# Nanobody substitutions against a ZP domain-containing protein

The target is a ZP domain-containing protein from *Dreissena polymorpha*, possibly a single domain of it, and the binder is a nanobody.

Target sequence: MRTTLRAPTHEPAETDSITFQFQPLTFHLLVKTHPDKMTYNCYIAALSDSEHAQIHTDAGMRAVELRILAALGSATAVTDVSTLDKHDVTTCTAHFSMQPHYFTITV

Starting nanobody: QVQLVETGGGLVQAGGSLRLSCVASGGTDSIVIMGWFRQAPGKERDFVAGIILEDGKTYYQDSVKGRFTISRDNAKNTVYLQMNSLKPEDTAVYYCKAIRRPAGYRNRYKNVWGRGTLVTVSS

Predicted complex (target, then binder):
């Protein structure tokens, strides 16, 4: 199944912020989005070796963020959350009662 | 506030071509990525193509590679989608999307969507 995510509105509108959070235990970059009031997505993005080496710099972080932003529309939906690292899942669900739809983005 | 206006949609026969345009206005210096999505009746909005404005790097859905080309004109705050070899399954409302980075925020971006333009490909 491609994704459980739906856009519940037919009218295009500016959506909530796209927020990046680095997970230092998994070395993933997590992307949290709220395309509407009823939808919460968490994207778990892998980093290449060169991206990992540069993530500590402002320019390196910005470049990784742009690659991941360009890839959101083609991310792979995750249907079995148990395949995900618990640290990523915990970070995606912290302070929220709503469970996200999960996605992965490869290098 | 950023606004996006799509033009160029219409009716075309299979095998034909169309060029879509998306003009951005209002606060356009904050835009980092622009792209196209499409929504066929009864389906979810699917990614078509995207472009990183500062370096021109492009990304495409596999089903449109070789047929569609996204390009940009940064001086006009415009992106284009050249659609060639159109098929009936390309029929959809095509939406322009921008991603912008608001001033004063780290690690935070916002989506902006256009109103869409209808493309109908008849057999």

Everything below, structures and effects alike, was computed by a structure prediction model; no binding was measured.

## 1. E54F + N107T

Counting residues sequentially along the chain, this variant changes E54 in CDR2 and N107 in CDR3. It ranks far worse than the template, the starting design, which therefore stays. E54 only grazes the target's L66, and F54 finds no steady contact at all. N107 does more: its backbone hydrogen-bonds with the backbone of target F20, while its side chain bonds to that same backbone and packs against F20. T107 keeps only the backbone-to-backbone bond, perhaps because threonine is smaller and lacks asparagine's amide.

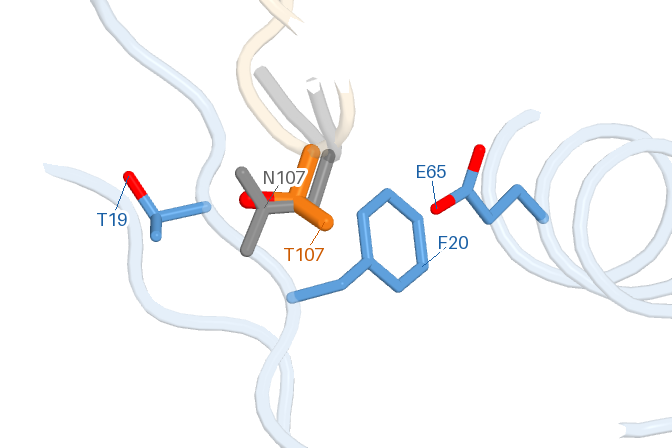
Close-up of N107T near target residues T19, F20 and E65, with the old side chain in gray, the new one in orange and the target's residues in blue. Only one of the repeated predictions is pictured each time, with dashes for its possible hydrogen bonds; the text goes by what most predictions agree on, which may be fewer bonds.

## 2. I33Y + N111D

One substitution is in CDR1, the other in CDR3. By the model, this variant is far less likely to bind than the template, which is kept. I33 nestles against target residues L66, L69 and A70, and N111 rests on I18. With Y33 and D111 the model finds no placement it trusts, so the new contacts can't be read. A plausible reason is that both changes bring polarity or charge to places lined by hydrophobic side chains.

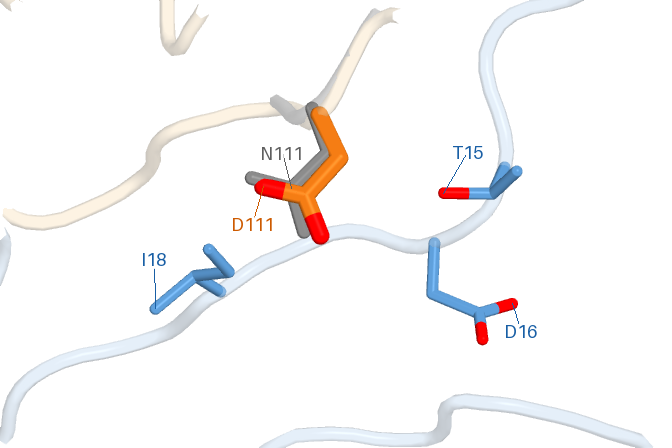
Close-up of N111D with target residues T15, D16 and I18.

## 3. I52S + V112N

I52 sits in CDR2 and V112 near the end of CDR3. Together the substitutions are predicted to destabilize the complex strongly, and the template stands. I52 packs against target L66 and A70; S52 lies against R62 instead. Position 112 has no steady contact before or after. The pose shifts too: V32 leaves L66 for R62, and I33 trades L69 and A70 for R62 and E65. Serine, small and polar, probably offers L66 and A70 too little hydrophobic surface.

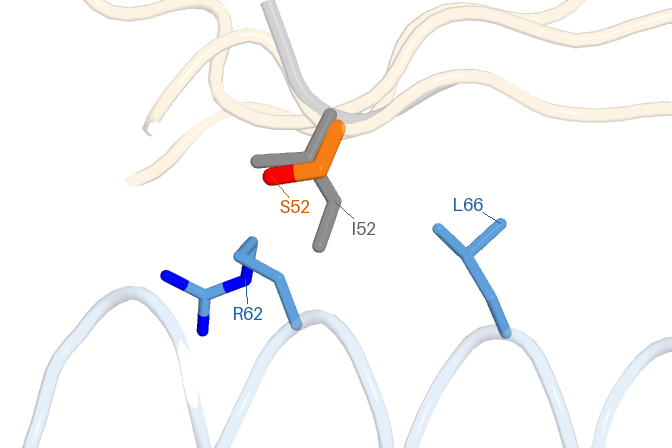
Close-up of I52S with target residues R62 and L66, the old binder laid onto the new pose.

## 4. I52V + I99P

This variant changes CDR2 and CDR3 at once, and its modelled interaction is weaker than the template's, so it is not carried forward. I52 loses its place on target L66 and A70, with V52 touching A63 instead. I99 normally packs on I18 and L69, whereas P99 ends up against R62. The whole pose is different. Both new residues are still nonpolar, so hydrophobicity alone doesn't settle the matter; valine's smaller size and proline's rigidity may each contribute.

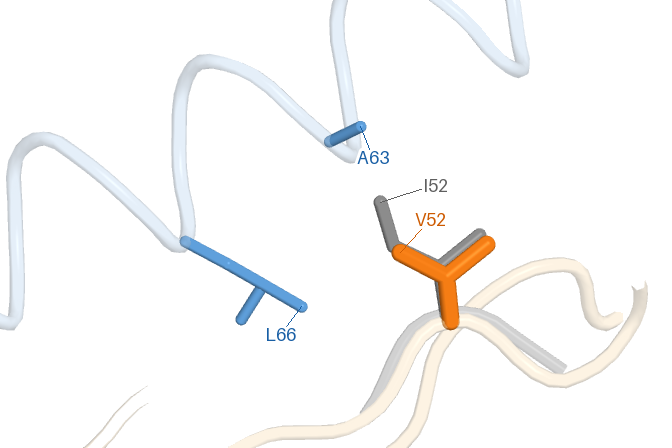
Close-up of I52V with target residues A63 and L66, the old binder laid onto the new pose.

## 5. K110R + V112A

Both positions are in CDR3. The variant ranks worse than the template, which remains the design to beat. K110 packs against target E14, while R110 makes only light contact with A13, E14, D16 and S17. Residue 112 touches nothing steadily in either version. The positive charge at 110 is preserved, so charge doesn't account for the drop. The pose shifts, but the contacts give no clear reason.

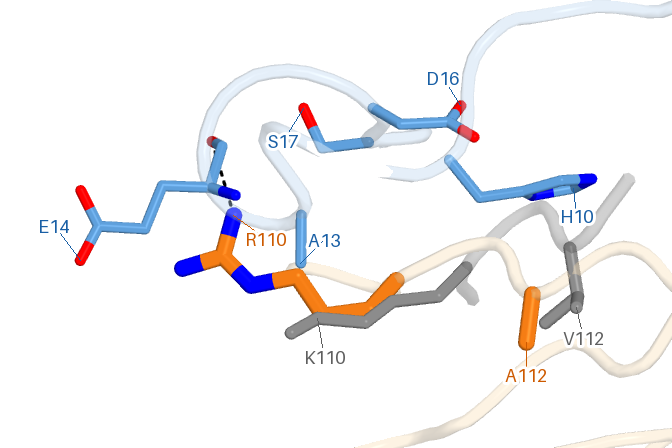
Close-up of K110R and V112A with target residues H10, A13, E14, D16 and S17.

## 6. I99M + Y109V

With these two CDR3 substitutions, the nanobody is less likely to bind, by the model, and the template is retained. Y109 is a busy residue: its backbone bonds with that of target I18, its side chain hydrogen-bonds to E65, and it packs on I18, F20, E65 and L69. V109 keeps packing on I18 and L69 only, and its backbone pairs with D16 instead. M99 holds L69 but swaps I18 for P12. The pose shifts, costing N107 its side-chain bond to F20 and N111 its contact with I18. Valine has no hydroxyl, which likely explains the lost bond to E65.

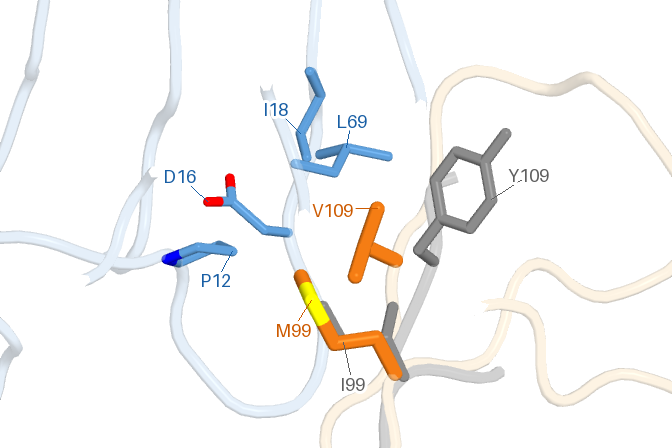
Close-up of I99M and Y109V with target residues P12, D16, I18 and L69, the old binder laid onto the new pose.

## 7. N107Y + Y109M

Here the tyrosine at 109 goes and a new one arrives two residues earlier in CDR3. The predicted interaction is far weaker, and the template is unchanged. The model no longer places the binder reliably, so neither Y107 nor M109 can be credited with contacts. What is given up is N107's bonding to target F20 and Y109's to I18 and E65. Methionine is hydrophobic but has neither the aromatic ring nor the hydroxyl of tyrosine, which may matter here.

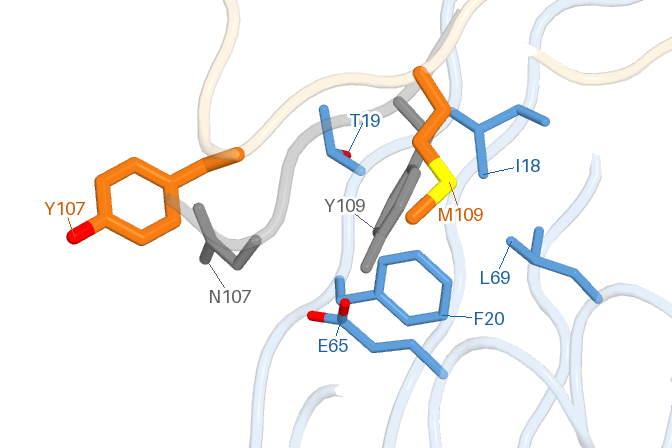
Close-up of N107Y and Y109M with target residues I18, T19, F20, E65 and L69.

## 8. R101W + Y109V

R101, in CDR3, sits close to target R62, two positive charges side by side. Paired with Y109V, its replacement by tryptophan ranks worse than the template, which stays in place. W101 gains broad packing on F20, E65, L66 and L69. V109, however, keeps only I18 and L69, and as the pose shifts N107 loses both its bonds to F20 and N111 its contact with I18. Perhaps the added hydrophobic contact doesn't repay the lost hydrogen bonds.

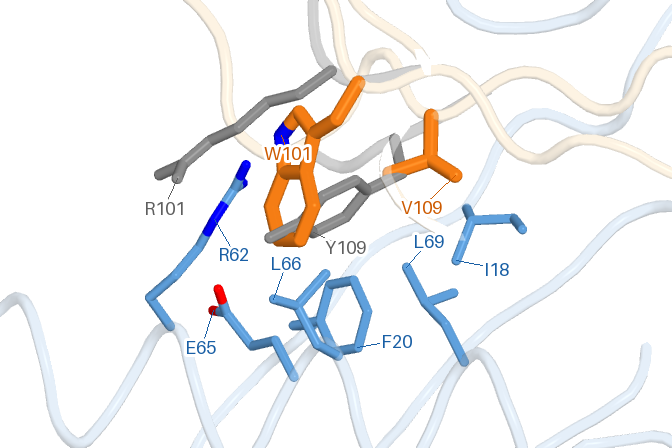
Close-up of R101W and Y109V with target residues I18, F20, R62, E65, L66 and L69.

## 9. I52P + Y109L

This variant touches CDR2 and CDR3 together. It is predicted to destabilize the complex by a large margin, leaving the template as it was. The contacts at stake are I52's packing on target L66 and A70 and Y109's bonds to I18 and E65. No dependable pose emerges for P52 or L109. Leucine can supply hydrophobic bulk but no side-chain hydrogen bond, a likely handicap beside E65.

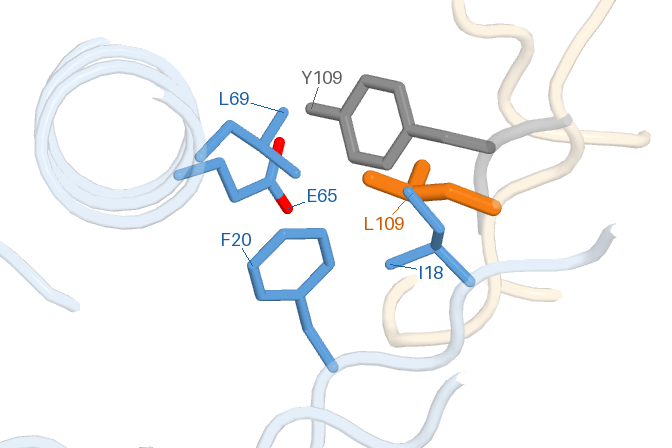
Close-up of Y109L with target residues I18, F20, E65 and L69.

## 10. Y109K + N111D

Two neighbouring parts of CDR3 gain opposite charges. By the model, binding becomes much less likely, and the template holds. Y109's contacts with target I18, F20, E65 and L69, and N111's with I18, can't be traced in the variant, whose placement is too uncertain. Lysine could in principle pair with E65, but it has no aromatic ring to cover I18, F20 and L69, which may be the larger loss.

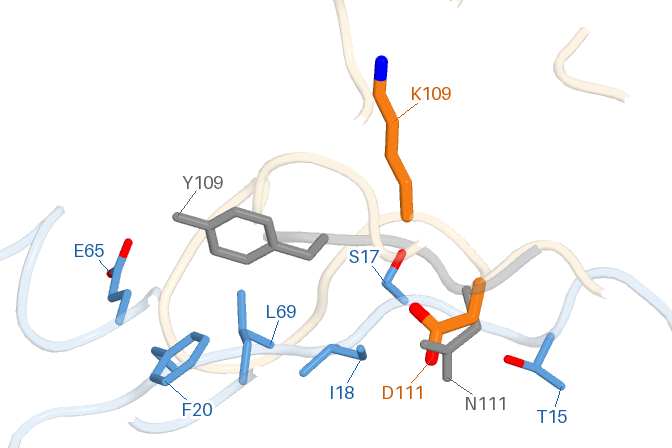
Close-up of Y109K and N111D with target residues T15, S17, I18, F20, E65 and L69, the variant laid onto the earlier design's pose.

## 11. Y109T + K110R

Adjacent CDR3 residues change here, and the variant ranks far below the template, which is kept. K110 packs on target E14, and Y109 anchors against I18, F20, E65 and L69. For T109 and R110 the model offers no trustworthy pose. Threonine retains a hydroxyl but is much smaller than tyrosine, so it probably can't span the same surface.

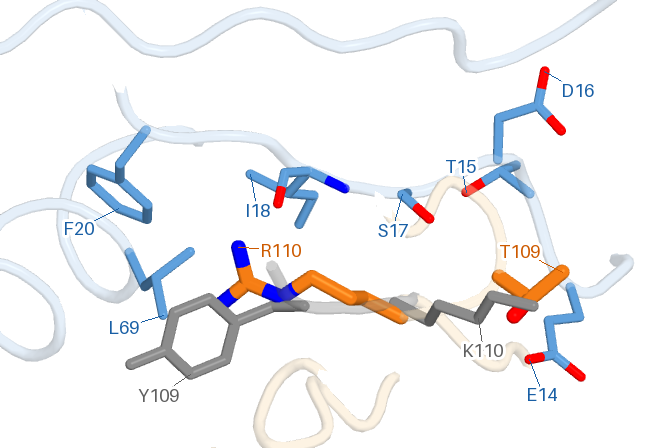
Close-up of Y109T and K110R with target residues E14, T15, D16, S17, I18, F20 and L69, the variant laid onto the earlier design's pose.

## 12. I33F + Y109V

Combining a CDR1 substitution with one in CDR3 makes the modelled interaction much weaker, and the template survives. I33 packs on target L66, L69 and A70; whether F33 does so is unknown, since the predicted placement is unreliable. V109 is in the same position. Phenylalanine is as nonpolar as isoleucine, so its greater bulk is the likelier difficulty at 33, though this pairing can't show that.

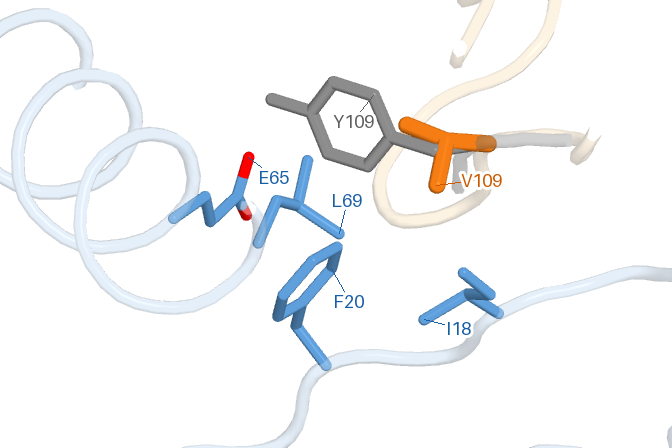
Close-up of Y109V with target residues I18, F20, E65 and L69.

## 13. I99V + Y109W

Both CDR3 substitutions are conservative on paper, yet the variant ranks far worse and is not adopted. W109 preserves much of Y109's role: the backbone bond with target I18 and the packing on I18, F20, E65 and L69. It loses the hydrogen bond to E65. V99 still meets L69 but not I18. Elsewhere, N107 loses its backbone bond with F20 and N111 its contact with I18, while R108 gains T19. Tryptophan's larger size may disturb the neighbouring loop.

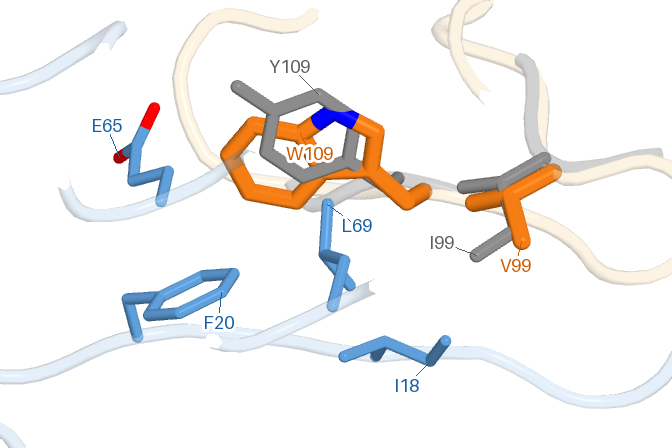
Close-up of I99V and Y109W with target residues I18, F20, E65 and L69.

## 14. N107Y + K110A

This CDR3 variant ranks level with the template, so it brings no gain and the template is retained. Y107 keeps the backbone bond with target F20 and packs on F20 and M61, but the side-chain bond to F20's backbone is gone. A110 gives up K110's packing on E14 and only skims D16. New aromatic packing may roughly offset the lost bond and the lost lysine contact.

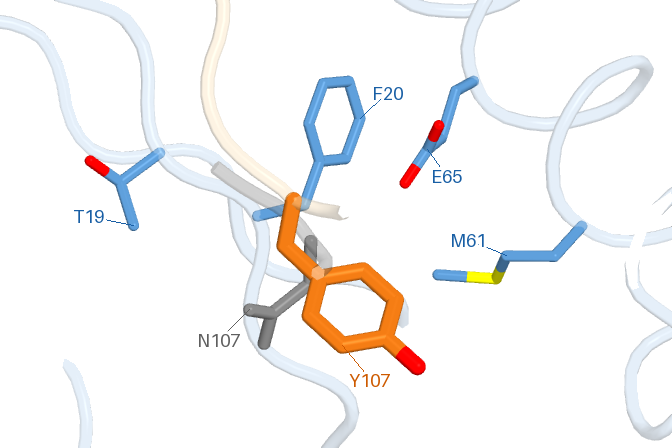
Close-up of N107Y with target residues T19, F20, M61 and E65.

## 15. N107H + R108T

Two neighbouring CDR3 residues change, and the variant is predicted to stabilize the complex relative to the template. It becomes the new template, carrying H107 and T108 forward. H107 retains the backbone bond with target F20, exchanges the side-chain bond to F20 for one to E65, and packs on E65. Position 108 lightly touches I18 and T19 before and after. The pose also shifts. Histidine's polar ring plausibly suits acidic E65, though the share owed to R108T is unknown.

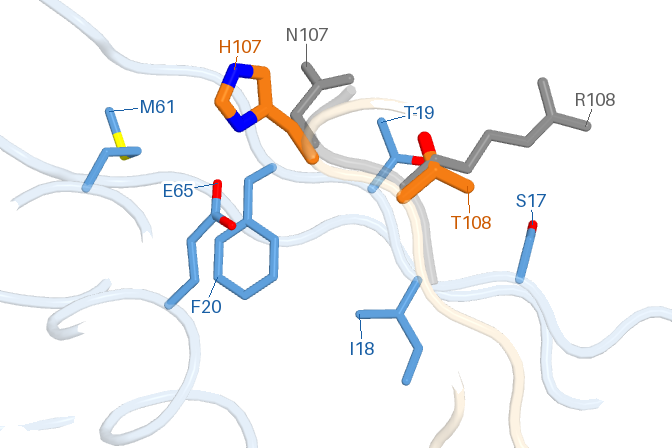
Close-up of N107H and R108T with target residues S17, I18, T19, F20, M61 and E65.

## 16. R101E + Y105I

Built on the H107/T108 template, this variant reverses the charge at 101 and alters another CDR3 position, 105. It ranks better and becomes the template in turn. R101 faces target R62 with like charge; E101 packs on R62 and forms a salt bridge with it. Position 105 has no steady contact in either version. Y109 gains L66 but loses its packing on I18, and F37 leaves G73. Replacing repulsion with attraction is the likely reason, although Y105I was not tested alone.

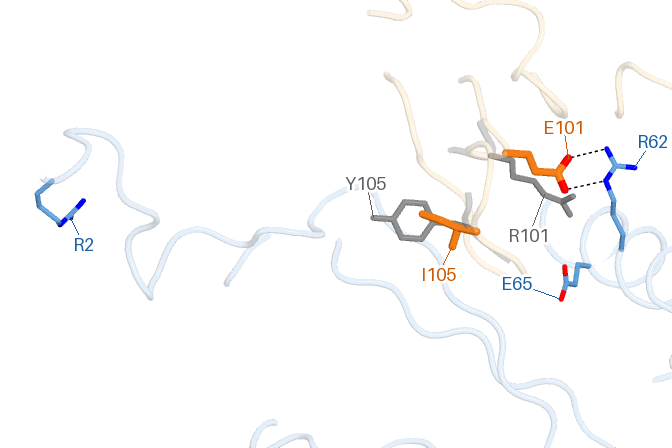
Close-up of R101E and Y105I with target residues R2, R62 and E65.

## 17. I99R + T108N

Starting from the updated template, this variant puts a charge at 99 and changes 108 once more. The predicted interaction weakens greatly, and the template stays. I99 packs on target I18 and L69; R99 abandons both for a salt bridge with E65. N108 loses T108's light touches on I18 and T19. The pose is different. One new salt bridge probably can't make up for lost hydrophobic packing.

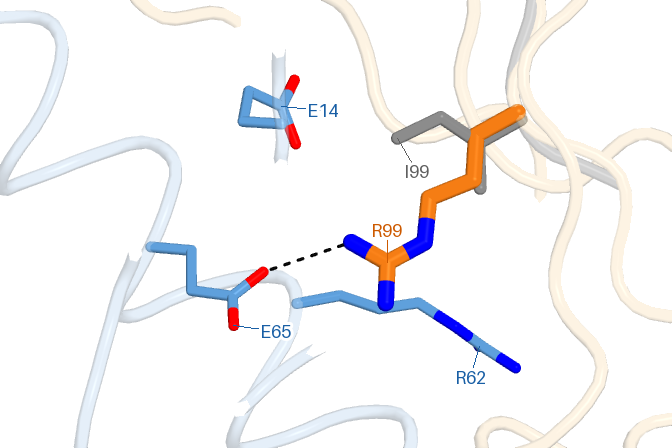
Close-up of I99R with target residues E14, R62 and E65, the old binder laid onto the new pose.

The best design overall is therefore the variant from trial 16, with N107H, R108T, R101E and Y105I. It ranks far better than the starting nanobody, by the model.

Final nanobody: QVQLVETGGGLVQAGGSLRLSCVASGGTDSIVIMGWFRQAPGKERDFVAGIILEDGKTYYQDSVKGRFTISRDNAKNTVYLQMNSLKPEDTAVYYCKAIREPAGIRHTYKNVWGRGTLVTVSS

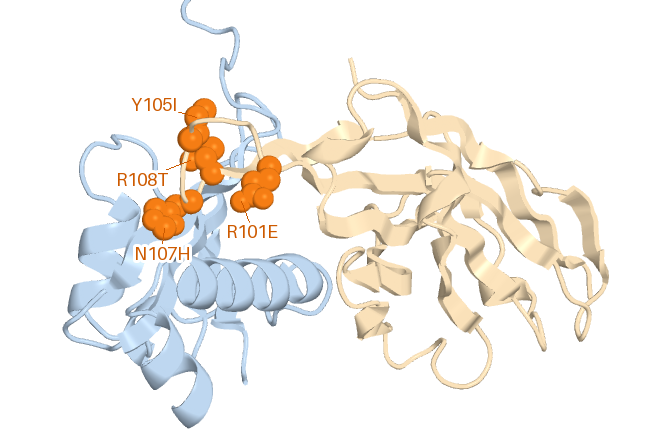
The whole final complex, with the target in pale blue, the binder in pale orange and the side chains that differ from the start as orange spheres.

## What this target wants from a binder

The predictions favor a hydrophobic core flanked by matched polar contacts. In the final model, V32, I33, I52 and I99 cover the target's L66, L69, A70 and I18. Medium-sized, branched nonpolar side chains fit here: every replacement tried at 33, 52 or 99 ranks lower, whether polar, charged, larger, smaller or rigid. Each came with a second substitution, so the individual costs remain uncertain.

Y109 looks like the central anchor. It combines aromatic packing with a hydrogen bond to E65, and none of V, M, L, K, T or W matches it in the combinations tried. Even tryptophan, which keeps the packing, loses that bond.

Around this core, polarity should answer the target's own. At 101, facing R62, an acidic residue is favored over arginine. At 107, histidine reaches E65 and appears in a better-ranked pair, tyrosine is tolerated in one pairing but not another, and threonine appears only in a poor one. E54 and R106 also form salt bridges in the final model, with R62 and D58. At 110, lysine bonds to S17; arginine appears only in lower-ranked pairs, while alanine appears in one that breaks even.

What to avoid, on these predictions, is polar or charged residues in the hydrophobic core, like charge beside R62, and aspartate at 111, which appears twice, both times in variants that rank far worse.